A protein surface that mixes charged, polar and oily side chains poses a chemical problem: a binder must pair the charges, replace the hydrogen bonds of displaced water and cover the oily spots, all in one pose. The surface here belongs to a DUF2513 domain-containing protein from Pseudomonas, and its partner is a 93-residue minibinder.

Target sequence: MRRNKDIALQLLNILAEEPGGFAIQRYELRQEFVNSALSSGLGISDLRRVADYHLHILETAGFVKLTKDEEIKGWSQSDYFQMTWAGHDYLECNSPGYIPEK

Starting binder: SSAASQRVVSDALGFLPSARKLLKEAREQLRREGRVPARAKRRLEVLARGAEFDVEEAERLLEEEGEEAQEELRGQIAEVRLTLRDIERLIAA

This is the structural model for those sequences.
């Protein structure tokens, strides 16, 4: 699966819209993306895999922080994602109207 | 359970903790403010759409799988349906 910059930015935008910078659970974050991408022609299961791939890449790049709920076992259950400082920088640098500092 | 059943269960498992958190928050807002804020309703609707898909996939597997594999899946479907009903009632309030 190839990295898609627009998808990565969309996931970061969903996180940036969370008041107070709070973490969002994987299920909700993924479903926000899926609902916004229904016109793509991909099925919901495929869109969920695309979202999970990009969340993994964003995490390895340091743009989001993954936290697992230690009381509930399973790779996707109660996982949370939270925007990092670097994630905010990346989103801002790639937003419409961005003016690089000279 | 089969590989397909494990995938459906895995995909659905995050719904319950997410829905419980958002329902708790929305109920507190309803109690304090007399209404559920539009943002809270929208977030619950997002979860409900995902859960409707999860239930449809699980019901399809029930038609295709043997009786022994179905007990755990029926339990998951029942819990998801109860939670989905709570979401629908709260959104209608």
């Amino acid at each position: 699966m190839r990295r898609n910059k627009d998808i990565a930015l969309q996931l970061l935008n969903i996180l940036a819209e969370e008041p107070g910078g709070f973490a969002i659970q994987r299920y909700e974050l993924r479903q926000e993306f899926v609902n916004s991408a229904l016109s793509s022609g991909l099925g919901i299961s495929d869109l969920r895999r695309v979202a999970d791939y990009h969340l993994h890449i964003l995490e390895t790049a340091g743009f989001v922080k993954l936290t697992k709920d230690e009381e509930i076992k399973g790779w996707s259950q109660s996982d949370y994602f939270q925007m990092t400082w670097a994630g905010h920088d990346y989103l801002e640098c790639n937003s419409p109207g961005y003016i690089p500092e000279k | 359970s089969s590989a397909a059943s494990q995938r459906v269960v895995s995909d659905a498992l995050g719904f319950l903790p997410s829905a419980r958190k958002l329902l708790k928050e929305a109920r507190e807002q309803l109690r304090r403010e007399g209404r559920v804020p539009a943002r809270a309703k929208r977030r619950l609707e997002v979860l409900a759409r995902g859960a409707e898909f999860d239930v449809e996939e699980a019901e399809r597997l029930l038609e295709e799988e043997g009786e022994e594999a179905q007990e755990e899946l029926r339990g998951q479907i029942a819990e998801v349906r109860l939670t989905l009903r709570d979401i629908e009632r709260l959104i209608a309030a």

All structures and binding effects are computed, not measured, and may be mistaken. Each step mutates the baseline, meaning the best design so far. Residues belong to the binder unless marked as the target's.

Problem: L22 in helix 1 grazes target E28, and R43 in helix 2 forms salt bridges with target E18 and E28. How does binding shift, if at all, with L22E and R43F?

Solution: Predicted binding shifts sharply downward, and no reliable pose emerges. Removing a positive charge and adding a negative one beside target glutamates probably both hurt. The baseline stays.

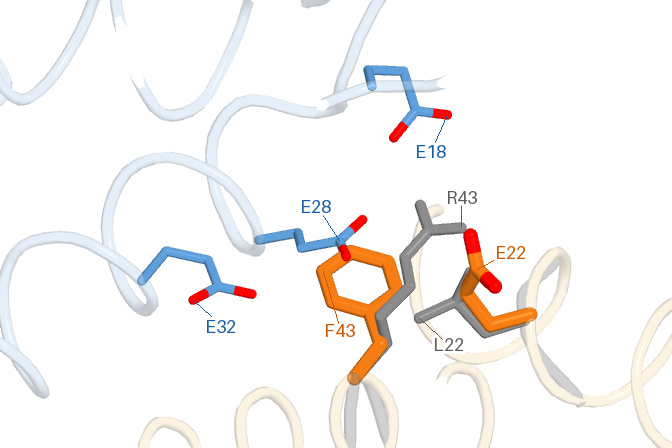
R43F and L22E overlaid on the earlier pose, with old side chains gray, new ones orange, and target E18, E28 and E32 blue. In every panel, a dashed line is a polar contact in that particular model; a bond that most other predictions lack is treated as absent in the text.

Problem: In helix 2, R39 pairs with target E18 and rests on target P19, while R49 brushes target Q31, N35 and L38. Would you regret ordering R39Y with R49N?

Solution: Probably, since predicted binding gets worse. Y39 only skims target E18 and P19, and N49 keeps just a faint contact with target Q31. The lost salt bridge is a likely cost. Neither mutation is kept.

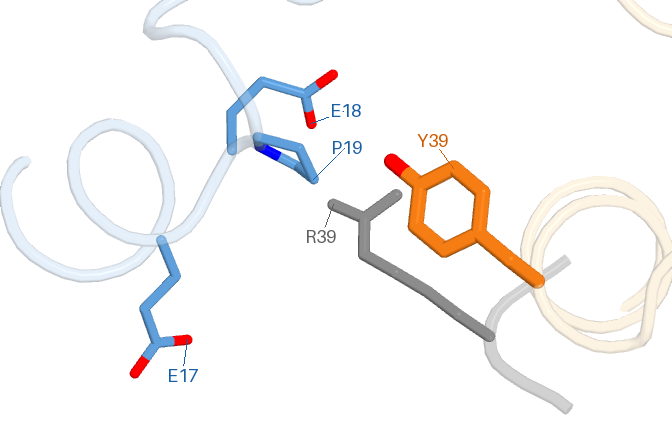
R39Y beside target E17, E18 and P19.

Problem: D11 in helix 1 makes a backbone hydrogen bond to target R30. In helix 2, L47 lies against target Y27 and E28, and G50 makes backbone hydrogen bonds to target Y27 and R48. Is the D11S, L47I, G50S variant worse at binding than the baseline?

Solution: Yes, it is predicted to be far worse and is dropped. With no dependable pose, crowding near target Y27 from serine's added side chain or isoleucine's branching is only a guess.

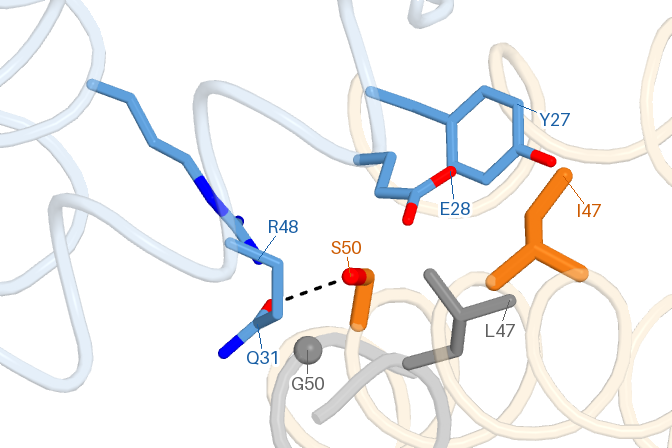
G50S and L47I with target Y27, E28, Q31 and R48.

Problem: In helix 1, F15 leans on target Y27 and S18 hydrogen-bonds to target Q25. V46 in helix 2 meets target Q31 and E32. What would you anticipate from F15H, S18E and V46T?

Solution: A steep decline in computed binding, with no settled pose. Two nonpolar contacts turn polar and a small hydrogen-bonding residue becomes a larger acid, so any of the three could contribute. The baseline stands.

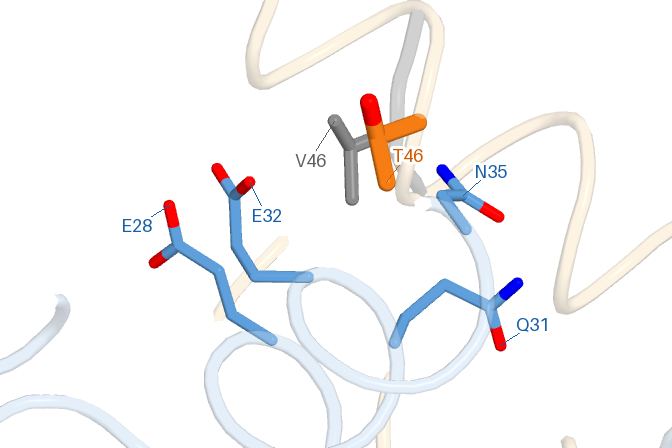
V46T overlaid on the earlier pose, near target Q31, E32 and N35.

Problem: F15 contacts target Y27, while K21, also in helix 1, has no lasting target partner. Do F15N and K21S reduce binding?

Solution: Yes, they greatly reduce predicted binding and are discarded. No trustworthy pose results. Losing the phenyl ring is the likelier cause, although K21S is not tested separately.

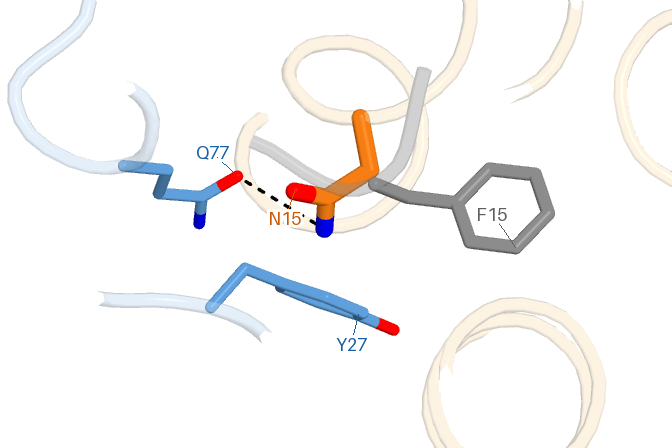
F15N with target Y27 and Q77.

Problem: L13 in helix 1 lightly touches target Q77, and F15 sits against target Y27. Which way, if any, does binding move with L13K and F15Y?

Solution: Modelled binding moves downward, so the baseline remains. K13 finds no steady partner. Y15 still meets target Y27, but the pose shifts: V46 gains contact with target E28, while G50, A51 and D54 lose their hydrogen bonds to target Y27. The added hydroxyl may not fit the original arrangement.

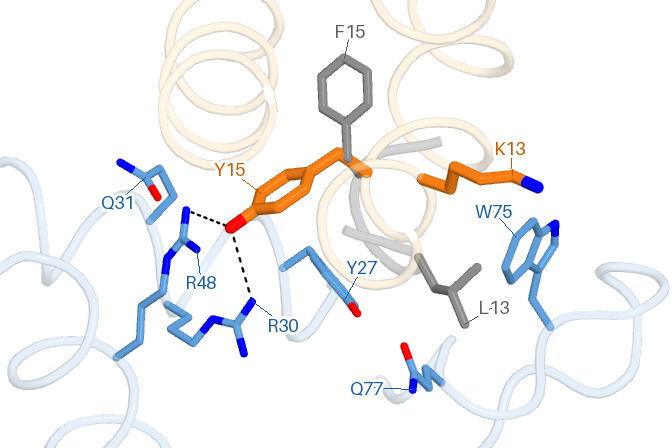
F15Y and L13K among target Y27, R30, R48 and Q77.

Problem: In helix 1, A3 has no stable target contact, D11 makes its backbone hydrogen bond to target R30, and G14 grazes target Q25 and Y27. Are A3P, D11E and G14S an order you would regret?

Solution: No, predicted binding improves, and all three enter the baseline. E11 lies against target Y27 and forms salt bridges with target R30 and R48, plausibly because glutamate reaches farther than aspartate. S14 makes a backbone hydrogen bond to target Q25 and nestles against target Y27. Elsewhere, P17 settles onto target Q25 and R49 onto target L38. P3 still has no steady contact, but no mutation can be credited alone.

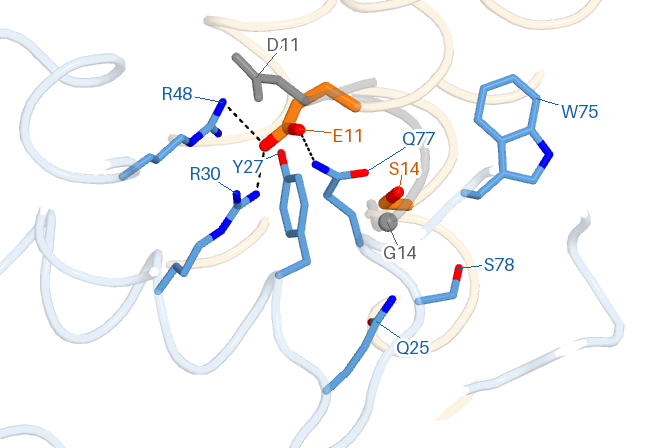
D11E and G14S with target Q25, Y27, R30 and R48.

Problem: F15 rests on target Y27, and R42 in helix 2 forms a salt bridge with target E32. Does the F15Q, R42E variant bind worse than the new baseline?

Solution: Yes, much worse by prediction, and it is set aside without a credible pose. E42 would be expected to repel target E32, while glutamine gives up the aromatic contact.

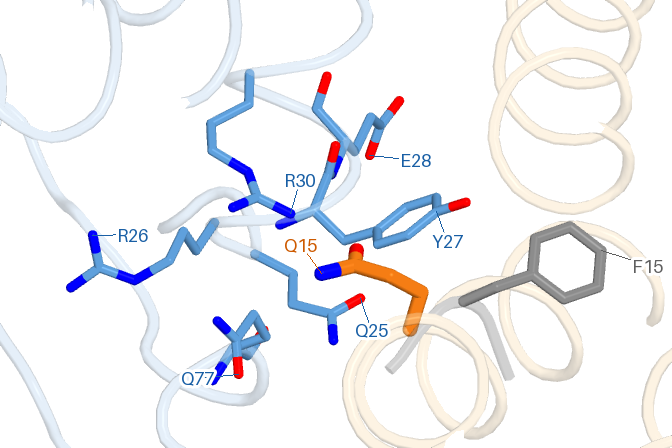
F15Q overlaid on the earlier pose, near target Y27, R30 and Q77.

Problem: F15 contacts target Y27, and R39 engages target E18 and P19. Are F15Y and R39Y likely to gain or lose affinity?

Solution: They are predicted to lose a great deal, and neither is kept. In a shifted pose, Y15 hydrogen-bonds to target R30 and R48 and touches target Q77, while Y39 has no steady partner. S14, P17 and S18 leave target Q25 for target Q77, I72 and S78, respectively. The new contacts apparently cannot repay the lost ones.

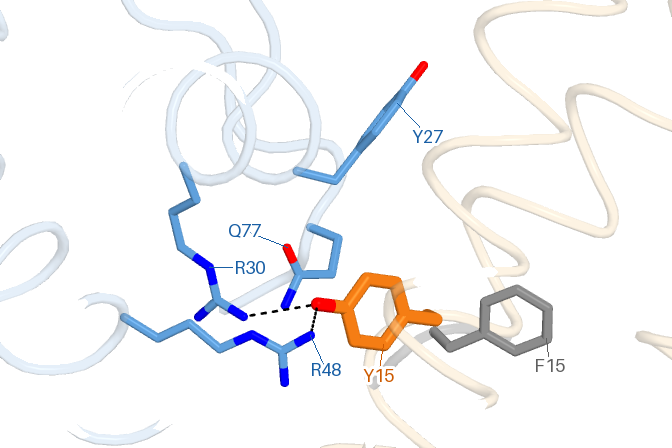
F15Y near target Y27, R30, R48 and Q77, with the old binder overlaid on the new pose.

Problem: S14 engages target Q25 and Y27, while R49 and F53 in helix 2 lie against target L38 and I44, respectively. What outcome would you expect from S14K, R49E and F53Y?

Solution: A decline in predicted binding, leaving the baseline unchanged. K14 touches target Y27 and S76 but lacks the bond to target Q25. E49 hydrogen-bonds to target N35, and Y53 keeps target I44 while bonding to target S45. However, P17 loses target Q25 and R43 loses target E18. Lysine's bulk may unsettle helix 1.

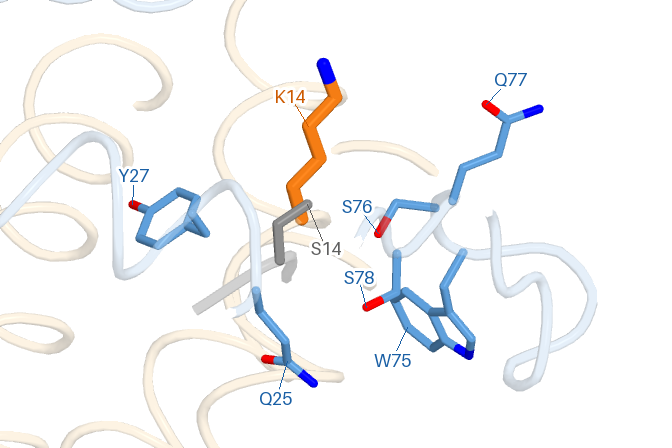
S14K with target Q25, Y27 and S76.

Problem: E11 pairs with target R30 and R48, and E11, F15 and G50 all contact target Y27. Do E11N, F15I and G50S weaken binding?

Solution: Yes, computed binding drops severely, with no convincing pose, and the variant is dropped. Neutral asparagine cannot keep the salt bridges, and the other mutations probably disturb the fit around target Y27.

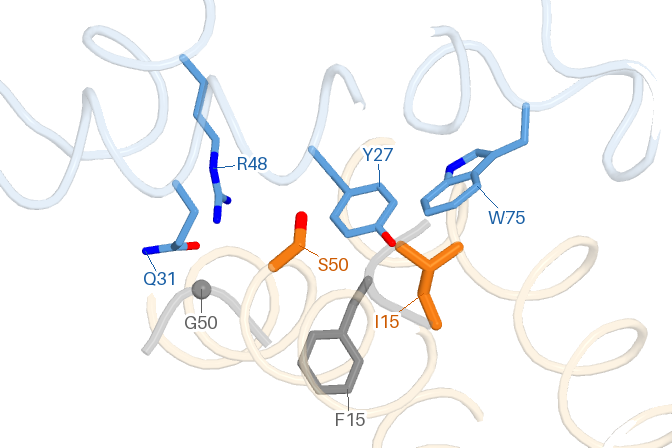
G50S and F15I with target Y27, Q31, R48 and W75.

Problem: S14 bonds to target Q25, S14 and F15 touch target Y27, and R42 pairs with target E32. How, if at all, does binding shift with S14R, F15N and R42Q?

Solution: It shifts far downward in the prediction, so the baseline holds. No reliable pose shows why, but added bulk, a missing ring and a missing charge are all plausible causes.

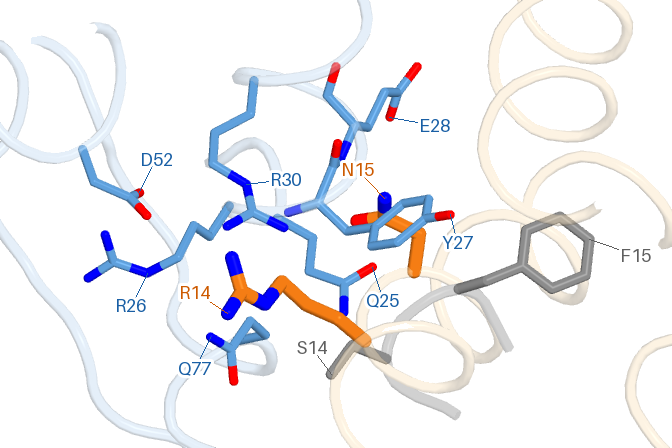
S14R and F15N overlaid on the earlier pose, near target Q25, Y27 and Q77.

Problem: F15 and L47 press against target Y27. D54 in helix 2 hydrogen-bonds to that tyrosine and pairs with target R48. Would you regret ordering F15Y, L47A and D54N?

Solution: Probably, as predicted binding is far worse and the pose is unresolved. Each mutation alters a partner of target Y27, and D54N also removes a charge, so the damage may be cumulative. None is retained.

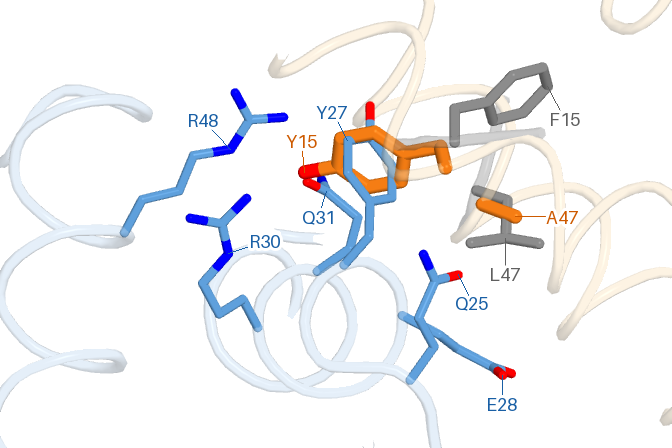
L47A and F15Y overlaid on the earlier pose, near target Y27, E28 and R30.

Problem: L13 and L22 skim target W75 and E28, respectively, and G50 makes a backbone hydrogen bond to target Y27. Is the L13F, L22M, G50R variant a poorer binder than the baseline?

Solution: Yes, it is modelled as far poorer, lacks a dependable pose and is discarded. G50R is the main suspect, since arginine probably cannot fit where the backbone approaches the target so closely.

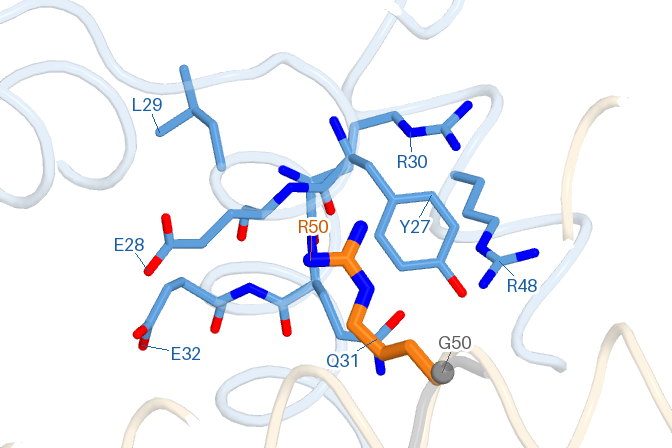
G50R overlaid on the earlier pose, near target Y27, Q31 and R48.

Problem: L22 only brushes target E28, and R49 lies against target L38. Would you judge L22H with R49F likely to gain or lose affinity?

Solution: The pair is predicted to gain affinity and joins the baseline. H22 rests on target E28 and hydrogen-bonds to it, as S18 now does too. F49 covers target L38 and I44. Two salt bridges go, from R39 to target E18 and from R43 to target E28. Polar partners for the acid and a ring for the oily patch seem to outweigh that loss, though each mutation's share is unknown.

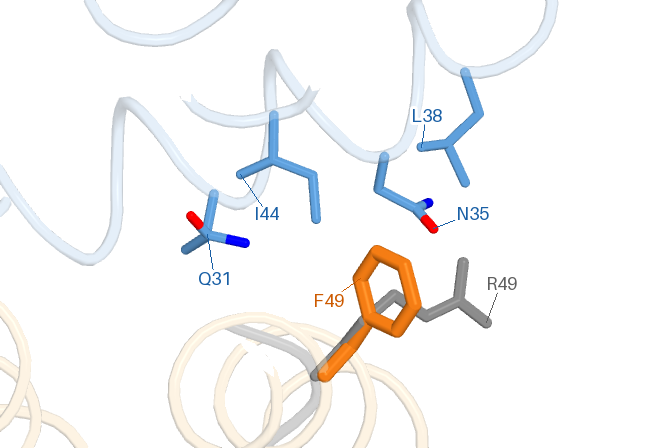
R49F with target Q31, N35, L38 and I44.

Problem: R42 pairs with target E32, F53 covers target I44, and D54 bonds to target Y27 and R48. Is affinity likely to rise or fall with R42T, F53H and D54A?

Solution: Predicted affinity falls steeply, no clear pose emerges, and the baseline stays. Removing salt-bridging side chains while making an oily contact more polar probably loosens helix 2 from the target.

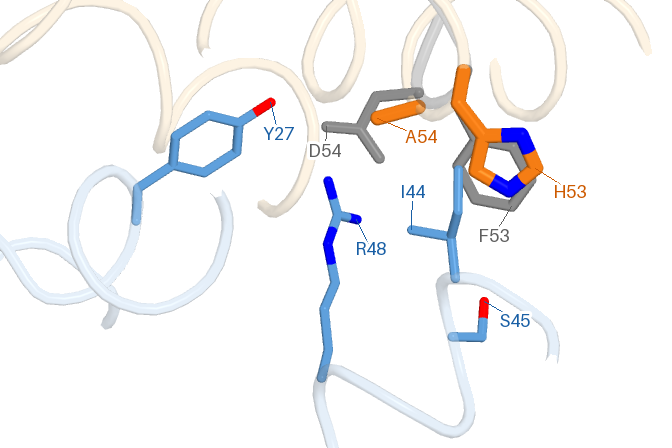
F53H and D54A overlaid on the earlier pose, near target Y27, I44, S45 and R48.

The best design overall carries A3P, D11E, G14S, L22H and R49F. It is predicted to bind better than the start, with a confidently modelled interface.

Final binder: SSPASQRVVSEALSFLPSARKHLKEAREQLRREGRVPARAKRRLEVLAFGAEFDVEEAERLLEEEGEEAQEELRGQIAEVRLTLRDIERLIAA

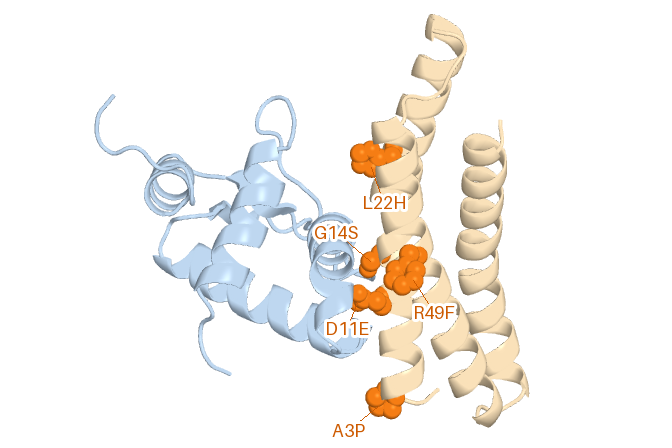
The final complex, with the target pale blue, the binder pale orange and the mutated side chains as orange spheres.

The predictions favor two helices closing around target Y27, using a phenyl ring at 15, leucine at 47 and a close backbone approach at G50 and A51. They favor acids at 11 and 54 for target R48, with the longer E11 also reaching target R30. Small serines at 14 and 18 join P17 at target Q25, and a hydrogen-bonding histidine at 22 suits target E28. R42 and R43 pair with target E32 and E18, while R39 bonds to the backbone of target E17. V46 fits against target Q31, E32 and N35, and nonpolar rings at 49 and 53 cover the patch formed by target L38 and I44.

The predictions disfavor every variant that replaces F15, even with tyrosine, or adds a side chain at 50. They also argue against long basic residues at 14, acids facing the target's glutamates, and removing the charges at 11, 39, 42, 43 or 54. Because every step combines mutations, these preferences for single positions remain inferences.